Biochemist: The target is the bacterial 3-hydroxyacyl-[acyl-carrier-protein] dehydratase FabZ.

Target sequence: MVKIEEILECLPHRYPMLLVDRILEMDEVNMKCRGLKNVTINEPFFQGHYPGHPIMPGVLIIESMAQVGAALLLKSPTMSGRIPLIGAIDNVKFKRPVVPGDQLITDCEILWVRAGIGKMRSAATVDGDLAASMEMTFKLLDKGR

Starting binder sequence: SKLEDAADRAAQKMFAYPDTEKELLELAKDVDEVERLIIEEFKRGEISAEIARDMLQLVKGARIAIKARLERVRANQ

A model of the two together, with the target as the first chain:
């Protein structure tokens, strides 16, 4: 279990763009992990998406899924301190809305990494039902400008 | 690796979002070098065809963005 203090050490994201509360499982041998985001009524994006009808924006579901994969990558000493940039997102599917009170569970697998470029595949569920899935190609940059 | 170094240079310049013709042409040269190195690693068997294809897709996207930005910069001269 990776708790918020360790997540803050390895991910550069902060409120309101930090969208991972815990890493529930991490398999560094097979490059897989499982993350948790508690989606609460207090999320700032519910003010505008949509007034009177709070639904988590699909793009922020994708961002949360990407951060779970980034936590696995940036835990490595050789990758620590880098900023993951999205290069491409493919095969995106959304299967159910994510609403206040949901626990978003993301399973992520790093498919390959070469030359600081890599690809991940992930799927997010709520109560065991698929909410979203995608593949992402990314580039890790050195932190700091 | 040579590929990682070249990819880092290109990505840093892309992230800086250059807006002069000189900077954009220099970025284009860096992107061309990344492509060359991807192809070399593929030919040496160091990366699979699938990995090379995924990387070259990113190169294609970068070139499209650079070309569009160059046309805008040149139109404003």
């Amino acid at each position: 279990m990776v708790k918020i203090e360790e997540i803050l050490e390895c991910l550069p994201h902060r409120y309101p763009m930090l969208l991972v509360d815990r890493i529930l499982e991490m398999d560094e041998v097979n490059m897989k992990c499982r993350g948790l985001k508690n989606v609460t009524i207090n999320e700032p994006f519910f003010q505008g998406h949509y007034p009177g009808h709070p639904i988590m924006p699909g793009v922020l579901i994708i961002e949360s899924m990407a951060q779970v994969g980034a936590a696995l990558l940036l835990k490595s000493p050789t990758m620590s301190g880098r900023i993951p940039l999205i290069g491409a997102i493919d095969n995106v599917k959304f299967k159910r809305p994510v609403v206040p009170g949901d626990q978003l569970i993301t399973d992520c697998e790093i498919l390959w990494v070469r030359a600081g470029i890599g690809k991940m595949r992930s799927a997010a569920t709520v109560d065991g039902d698929l909410a979203a899935s995608m593949e992402m190609t990314f580039k890790l940059l050195d932190k700091g400008r | 690796s040579k590929l990682e170094d070249a990819a880092d240079r290109a990505a840093q310049k892309m992230f800086a979002y250059p807006d002069t013709e000189k900077e954009l042409l220099e970025l284009a040269k860096d992107v061309d070098e990344v492509e060359r190195l991807i192809i070399e690693e593929f030919k040496r068997g160091e990366i699979s065809a699938e990995i090379a294809r995924d990387m070259l897709q990113l190169v294609k996207g970068a070139r499209i963005a650079i070309k569009a930005r160059l046309e805008r910069v040149r139109a404003n001269q």

Structural biologist: All structures and binding changes here come from computation, not measurement.

Biochemist: Does the binder get stronger with tryptophan in place of Ala7, glycine in place of Phe15 and tryptophan in place of Glu46?

Structural biologist: No, it's predicted to be weaker. On the first helix, Trp7 rests against the target's Ile117 and Lys139, but Gly15 gives up hydrophobic contact with target Leu85 and Leu141. In a binder loop, Trp46 forfeits the salt bridge to target Arg114. Those losses probably outweigh the gain.

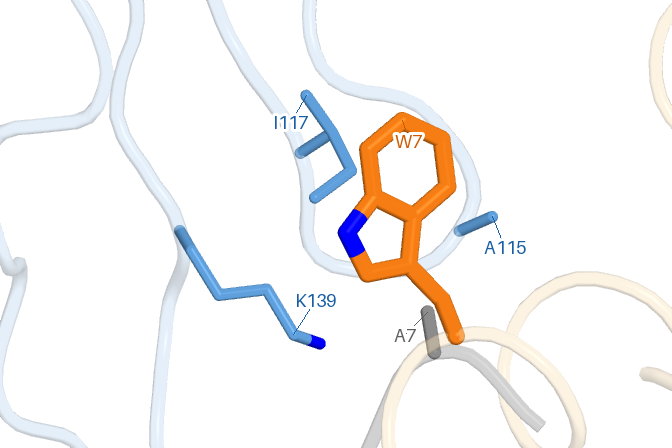
Tryptophan in place of Ala7 near Ala115, Ile117 and Lys139, with the old side chain gray, the new one orange and target residues blue. These views use one predicted model apiece and draw its polar contacts as dashes; the description keeps to bonds found in a majority of the models.

Biochemist: Do phenylalanine in place of Glu4, isoleucine in place of Phe15 and serine in place of Glu46 undermine the parent sequence?

Structural biologist: Yes, predicted binding falls sharply, with no reliable docking. Removing the glutamates that pair with target Arg82 and Arg114 may contribute.

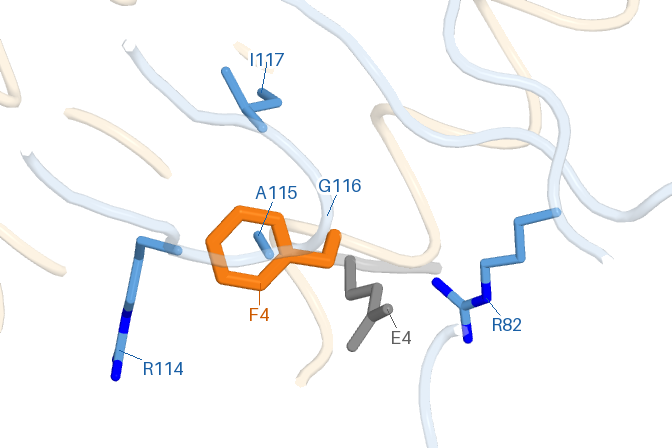
Phenylalanine in place of Glu4, overlaid on the parent pose near target Arg82 and Ala115.

Biochemist: Are leucine in place of Gln12, valine in place of Ala65 and glutamate in place of Ala68 an upgrade?

Structural biologist: More of a predicted sidegrade. Leu12 settles against target Leu141, while binder Phe15 loses that contact. First-helix acids pick up target Arg145, and binder positions 65 and 68 stay off the interface.

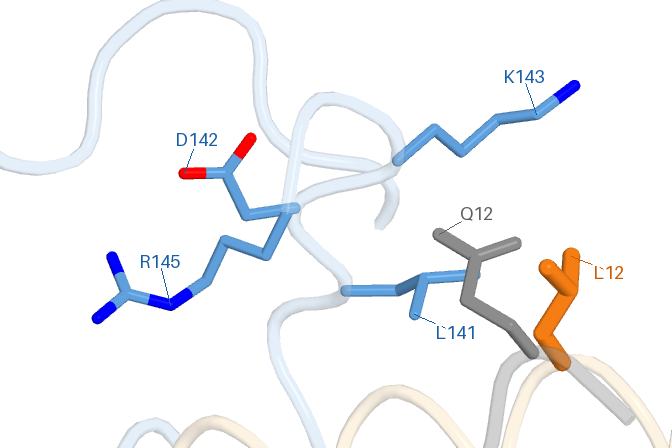
Leucine in place of Gln12 near target Leu141 and Arg145.

Biochemist: Gain, loss or neutral: methionine in place of Leu3, asparagine in place of Gln12 and alanine in place of Leu58?

Structural biologist: A predicted loss. Met3 still meets target Ala115, and Asn12 adds a hydrogen bond to the backbone of target Asp142. But on the third helix, Ala58 cannot reach target Gly87 and Thr137 as leucine does, which is the likeliest cost.

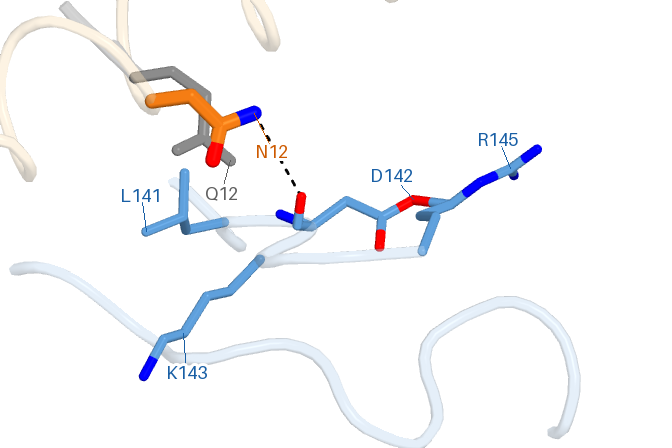
Asparagine in place of Gln12 near target Leu141 and Asp142.

Biochemist: I can only afford improvements. Does a design with isoleucine in place of Ala11, tyrosine in place of Glu46 and histidine in place of Gln57 qualify?

Structural biologist: It doesn't; predicted binding goes down. Ile11 keeps alanine's partners, target Lys139 and Leu141, and His57 only grazes the target. Uncharged Tyr46 drops the salt bridge to target Arg114, a possible cause.

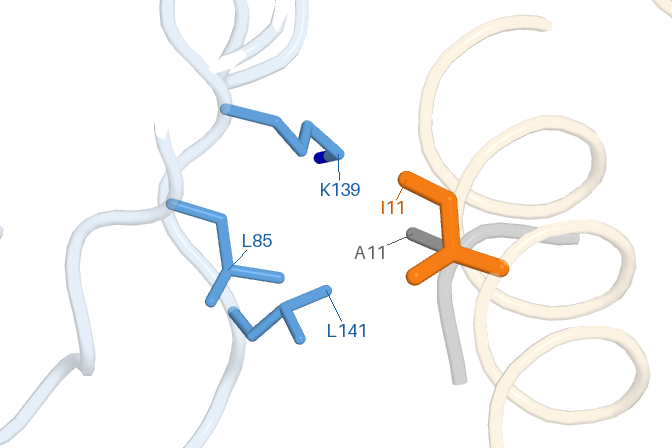
Isoleucine in place of Ala11 near target Leu85, Lys139 and Leu141.

Biochemist: Should I worry about methionine in place of Glu4?

Structural biologist: No, it seems to leave predicted binding alone. Met4 lies against target Met79 and Ala115, while binder Asp8 takes over the salt bridge to target Arg82, perhaps compensating.

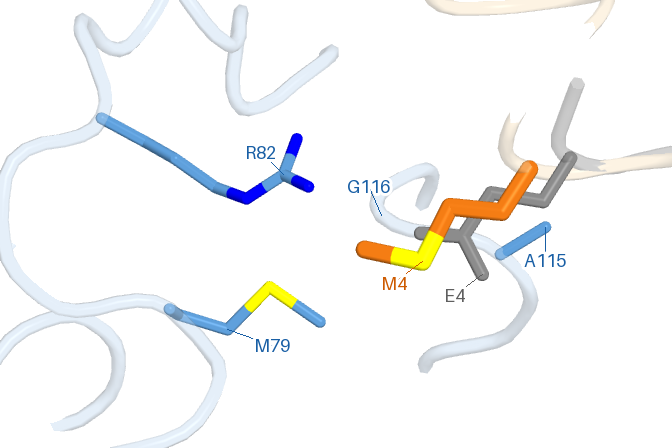
Methionine in place of Glu4 near target Met79, Arg82 and Ala115.

Biochemist: Is binding stronger with serine in place of Leu3, threonine in place of Ala7 and arginine in place of Glu46?

Structural biologist: No, it's predicted to be much weaker, and the binder's placement is uncertain. Ser3 removes a hydrophobic partner for target Ala115, and Arg46 might repel target Arg114.

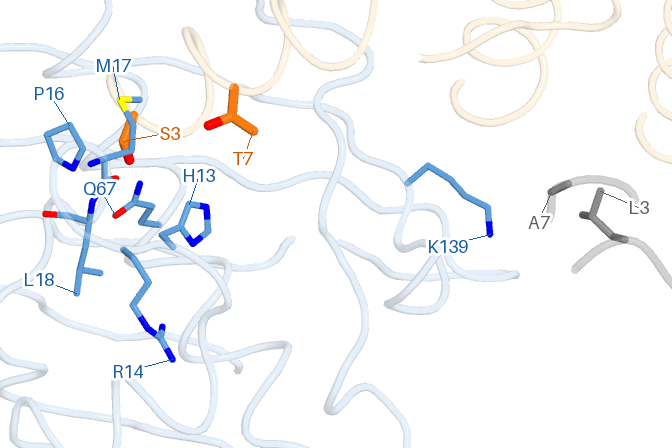
Threonine in place of Ala7 and serine in place of Leu3, overlaid on the parent pose, with target His13, Arg14 and Lys139.

Biochemist: Do valine in place of Leu3, tryptophan in place of Ala7 and tyrosine in place of Met55 undermine the interface?

Structural biologist: Yes, severely in the prediction, leaving no trustworthy pose. In the parent sequence, flexible Met55 fits against target Trp112, Arg114 and Ile117. Two new rings may crowd that patch.

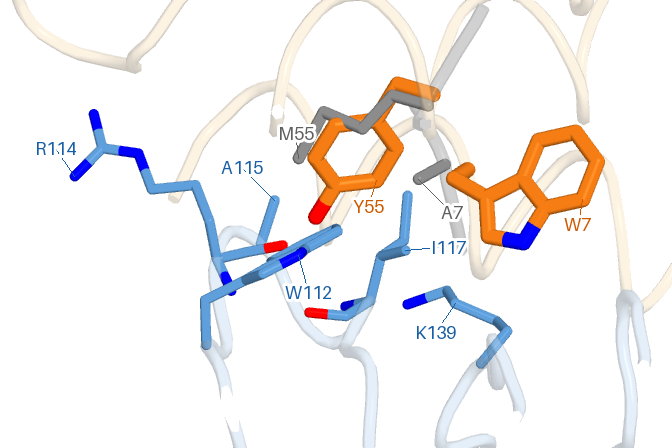
Tyrosine in place of Met55 and tryptophan in place of Ala7, overlaid on the parent pose near target Trp112 and Ile117.

Biochemist: Are phenylalanine in place of Ala7, histidine in place of Glu41 and methionine in place of Ile47 an upgrade?

Structural biologist: No, a predicted downgrade, with uncertain geometry. In the parent sequence, second-helix Glu41 pairs with target Arg114 and loop residue Ile47 leans on it, so disturbing both may matter.

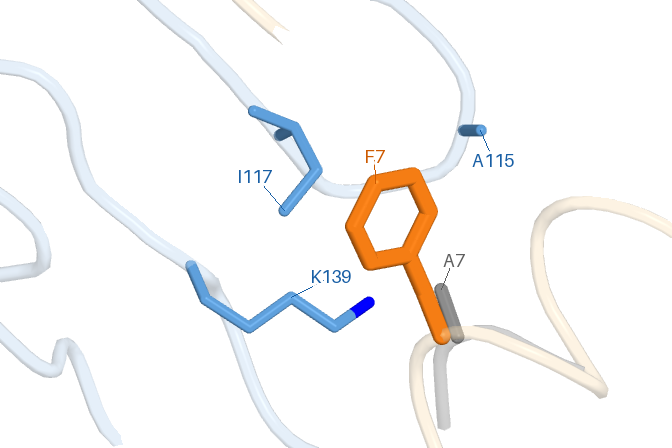
Phenylalanine in place of Ala7 near target Ala115, Ile117 and Lys139.

Biochemist: How would you label tryptophan in place of Glu41, aspartate in place of Met55 and tyrosine in place of Gln57?

Structural biologist: A large predicted loss, without a dependable complex. Plausibly, Asp55 is costly to bury against target Trp112 and Ile117, and Trp41 cannot balance the charge of target Arg114.

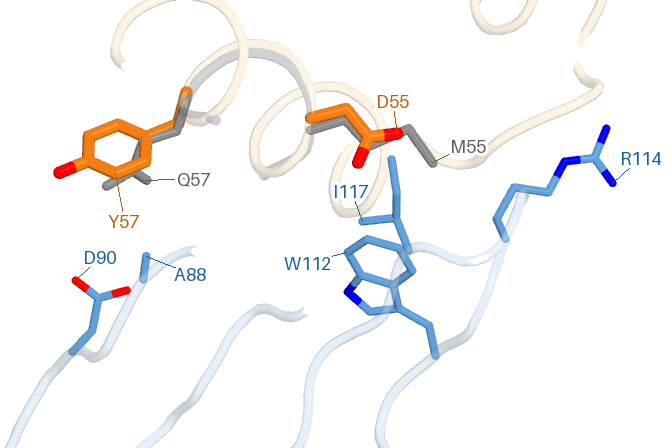
Aspartate in place of Met55 and tyrosine in place of Gln57, overlaid on the parent pose near target Asp90, Trp112 and Ile117.

Biochemist: Do lysine in place of Glu4, glutamate in place of Gln12 and tyrosine in place of Phe15 earn a place in my budget?

Structural biologist: They don't; predicted binding is flat. Lys4 sits unfavorably near target Arg82 but pairs with target Asp142. Glu12 touches target Leu141, and Tyr15 preserves the aromatic contact with target Leu85 and Leu141.

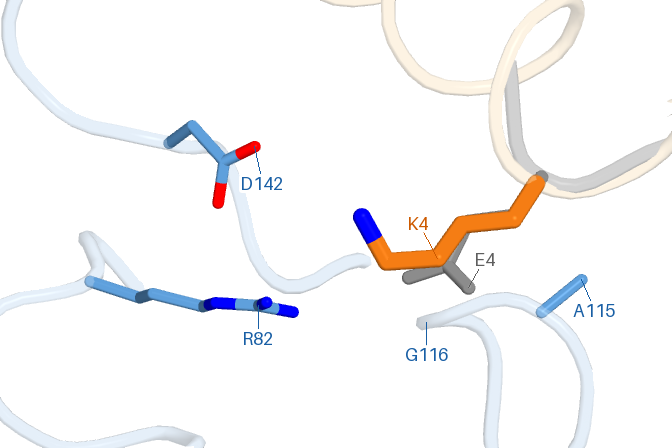
Lysine in place of Glu4 near target Arg82 and Asp142.

Biochemist: Might aspartate in place of Ser1, asparagine in place of Gln12 and isoleucine in place of Leu58 wreck binding?

Structural biologist: No, they're predicted to enhance it, and this becomes the parent sequence. N-terminal Asp1 forms a salt bridge with target Arg114 as binder Glu46 lets go. Asn12 hydrogen-bonds to the backbone of target Asp142 and Arg145, which glutamine only skims. Ile58 retains contact with target Thr137. The credit can't be divided.

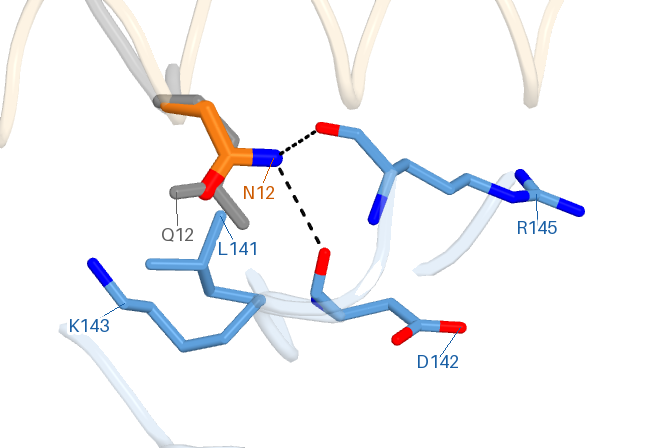
Asparagine in place of Gln12 near target Leu141, Asp142 and Arg145.

Biochemist: Do arginine in place of Leu3, glycine in place of Ala7 and serine in place of Asp8 make a stronger binder?

Structural biologist: No, a far weaker one by prediction, with no credible pose. Ser8 cannot keep aspartate's salt bridges to target Lys139 and Arg145. Arg3 may repel target Arg114, and glycine may loosen the helix.

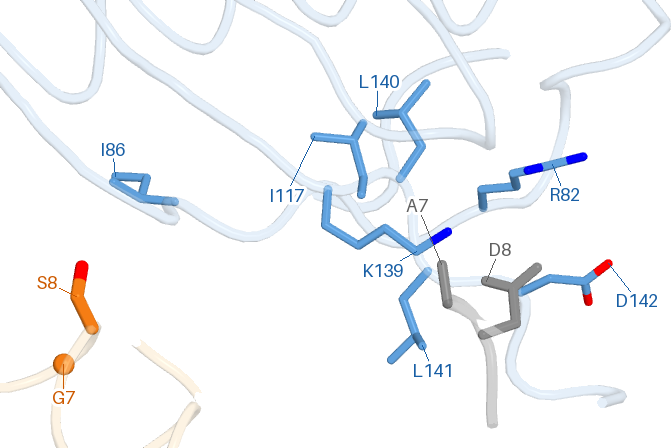
Serine in place of Asp8 and glycine in place of Ala7, overlaid on the parent pose near target Arg82, Ile117 and Lys139.

Biochemist: Does isoleucine in place of Met55 undermine the parent sequence?

Structural biologist: Yes, predicted binding drops. Ile55 still touches target Trp112 and Ile117, yet binder Glu4 and Asp5 lose target Arg145. The local contacts don't explain this; the branched side chain may shift the binder.

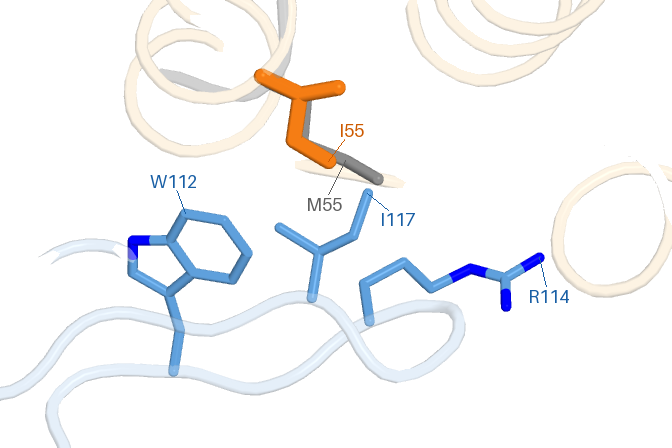
Isoleucine in place of Met55 near target Trp112, Arg114 and Ile117.

Biochemist: Are asparagine in place of Asp8, aspartate in place of Asn12 and serine in place of Thr20 an upgrade?

Structural biologist: No, a predicted downgrade. Asn8 trades its salt bridges for a hydrogen bond to target Lys139. Asp12 loses the backbone hydrogen bonds, perhaps because it lacks asparagine's donor group. Loop residue Ser20 stays clear of the target.

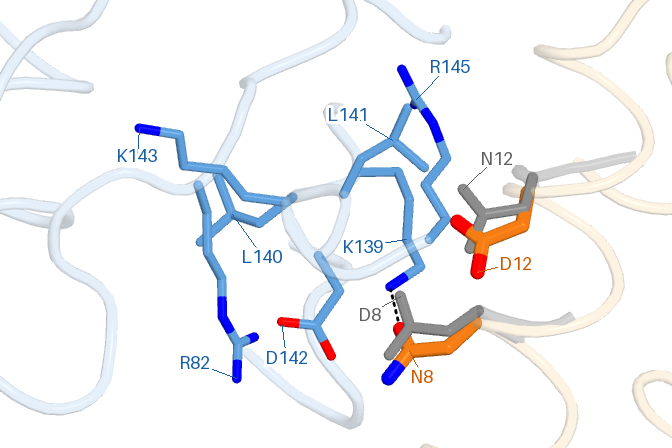
Asparagine in place of Asp8 and aspartate in place of Asn12 near target Lys139, Asp142 and Arg145.

Biochemist: On this parent sequence, is methionine in place of Glu4 a gain, a loss or neutral?

Structural biologist: A predicted gain, so it carries forward. Met4 keeps contact with target Ala115 but gives up salt bridges to target Arg82 and Arg145, while binder Asp8 switches from Arg145 to Arg82. That doesn't clearly explain the gain. The same substitution is neutral in the starting sequence, so context appears to matter.

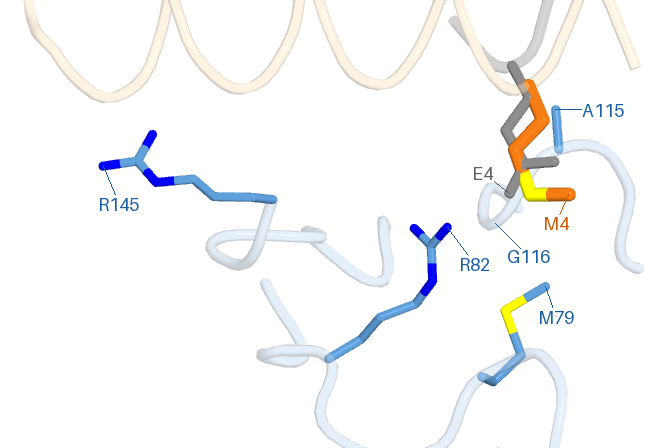
Methionine in place of Glu4 near target Met79, Arg82 and Arg145.

Biochemist: Are threonine in place of Ile51, glycine in place of Asp54 and tryptophan in place of Ile58 worth paying for?

Structural biologist: They are; predicted binding goes up, and all three are kept. Trp58 meets target Ile117 instead of Thr137. Thr51 stays on target Trp112, joined by binder Glu50. Gly54 surrenders a hydrogen bond to Trp112 and a salt bridge to target Lys119, but may leave room for the large ring one turn away.

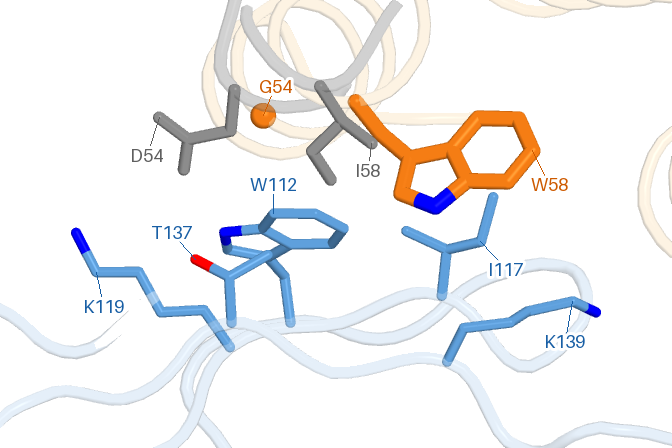
Tryptophan in place of Ile58 and glycine in place of Asp54 near target Trp112, Ile117 and Lys119.

Biochemist: Which design comes out best?

Structural biologist: That last one, with a confidently modelled interface and predicted binding far better than at the start.

Final binder sequence: DKLMDAADRAANKMFAYPDTEKELLELAKDVDEVERLIIEEFKRGEISAETARGMLQWVKGARIAIKARLERVRANQ

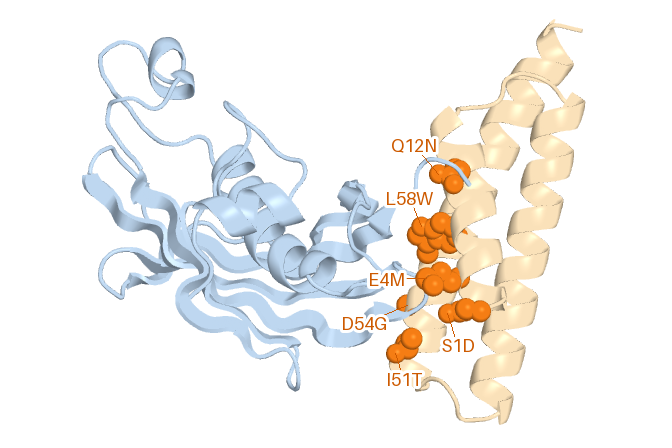
The final complex, with the target pale blue, the binder pale orange and side chains that differ from the start as orange spheres.

Biochemist: So what does this target want?

Structural biologist: The predictions favor hydrophobic contact on its strands, with acids serving its basic residues. For target Trp112 and Ile117, that means methionine at binder position 55, supported by Glu50, Thr51 and a large hydrophobic residue at 58. Target Leu85 and Leu141 suit an aromatic ring at 15, and target Met79 and Ala115 accept methionine at 4.

Binder Asp1 and Glu41 pair with target Arg114, flanked by hydrophobic Leu3 and Ile47. Binder Asp8 serves target Arg82 and Lys139, and Asn12 bonds to the backbone of target Asp142.

The predictions disfavor isoleucine at binder position 55. More tentatively, since these substitutions come in groups, avoid replacing Ala7, neutralizing Asp8 or Glu41, stripping the side chain at 15 or 58, putting charge or a ring at 55, or adding positive charge beside target Arg114.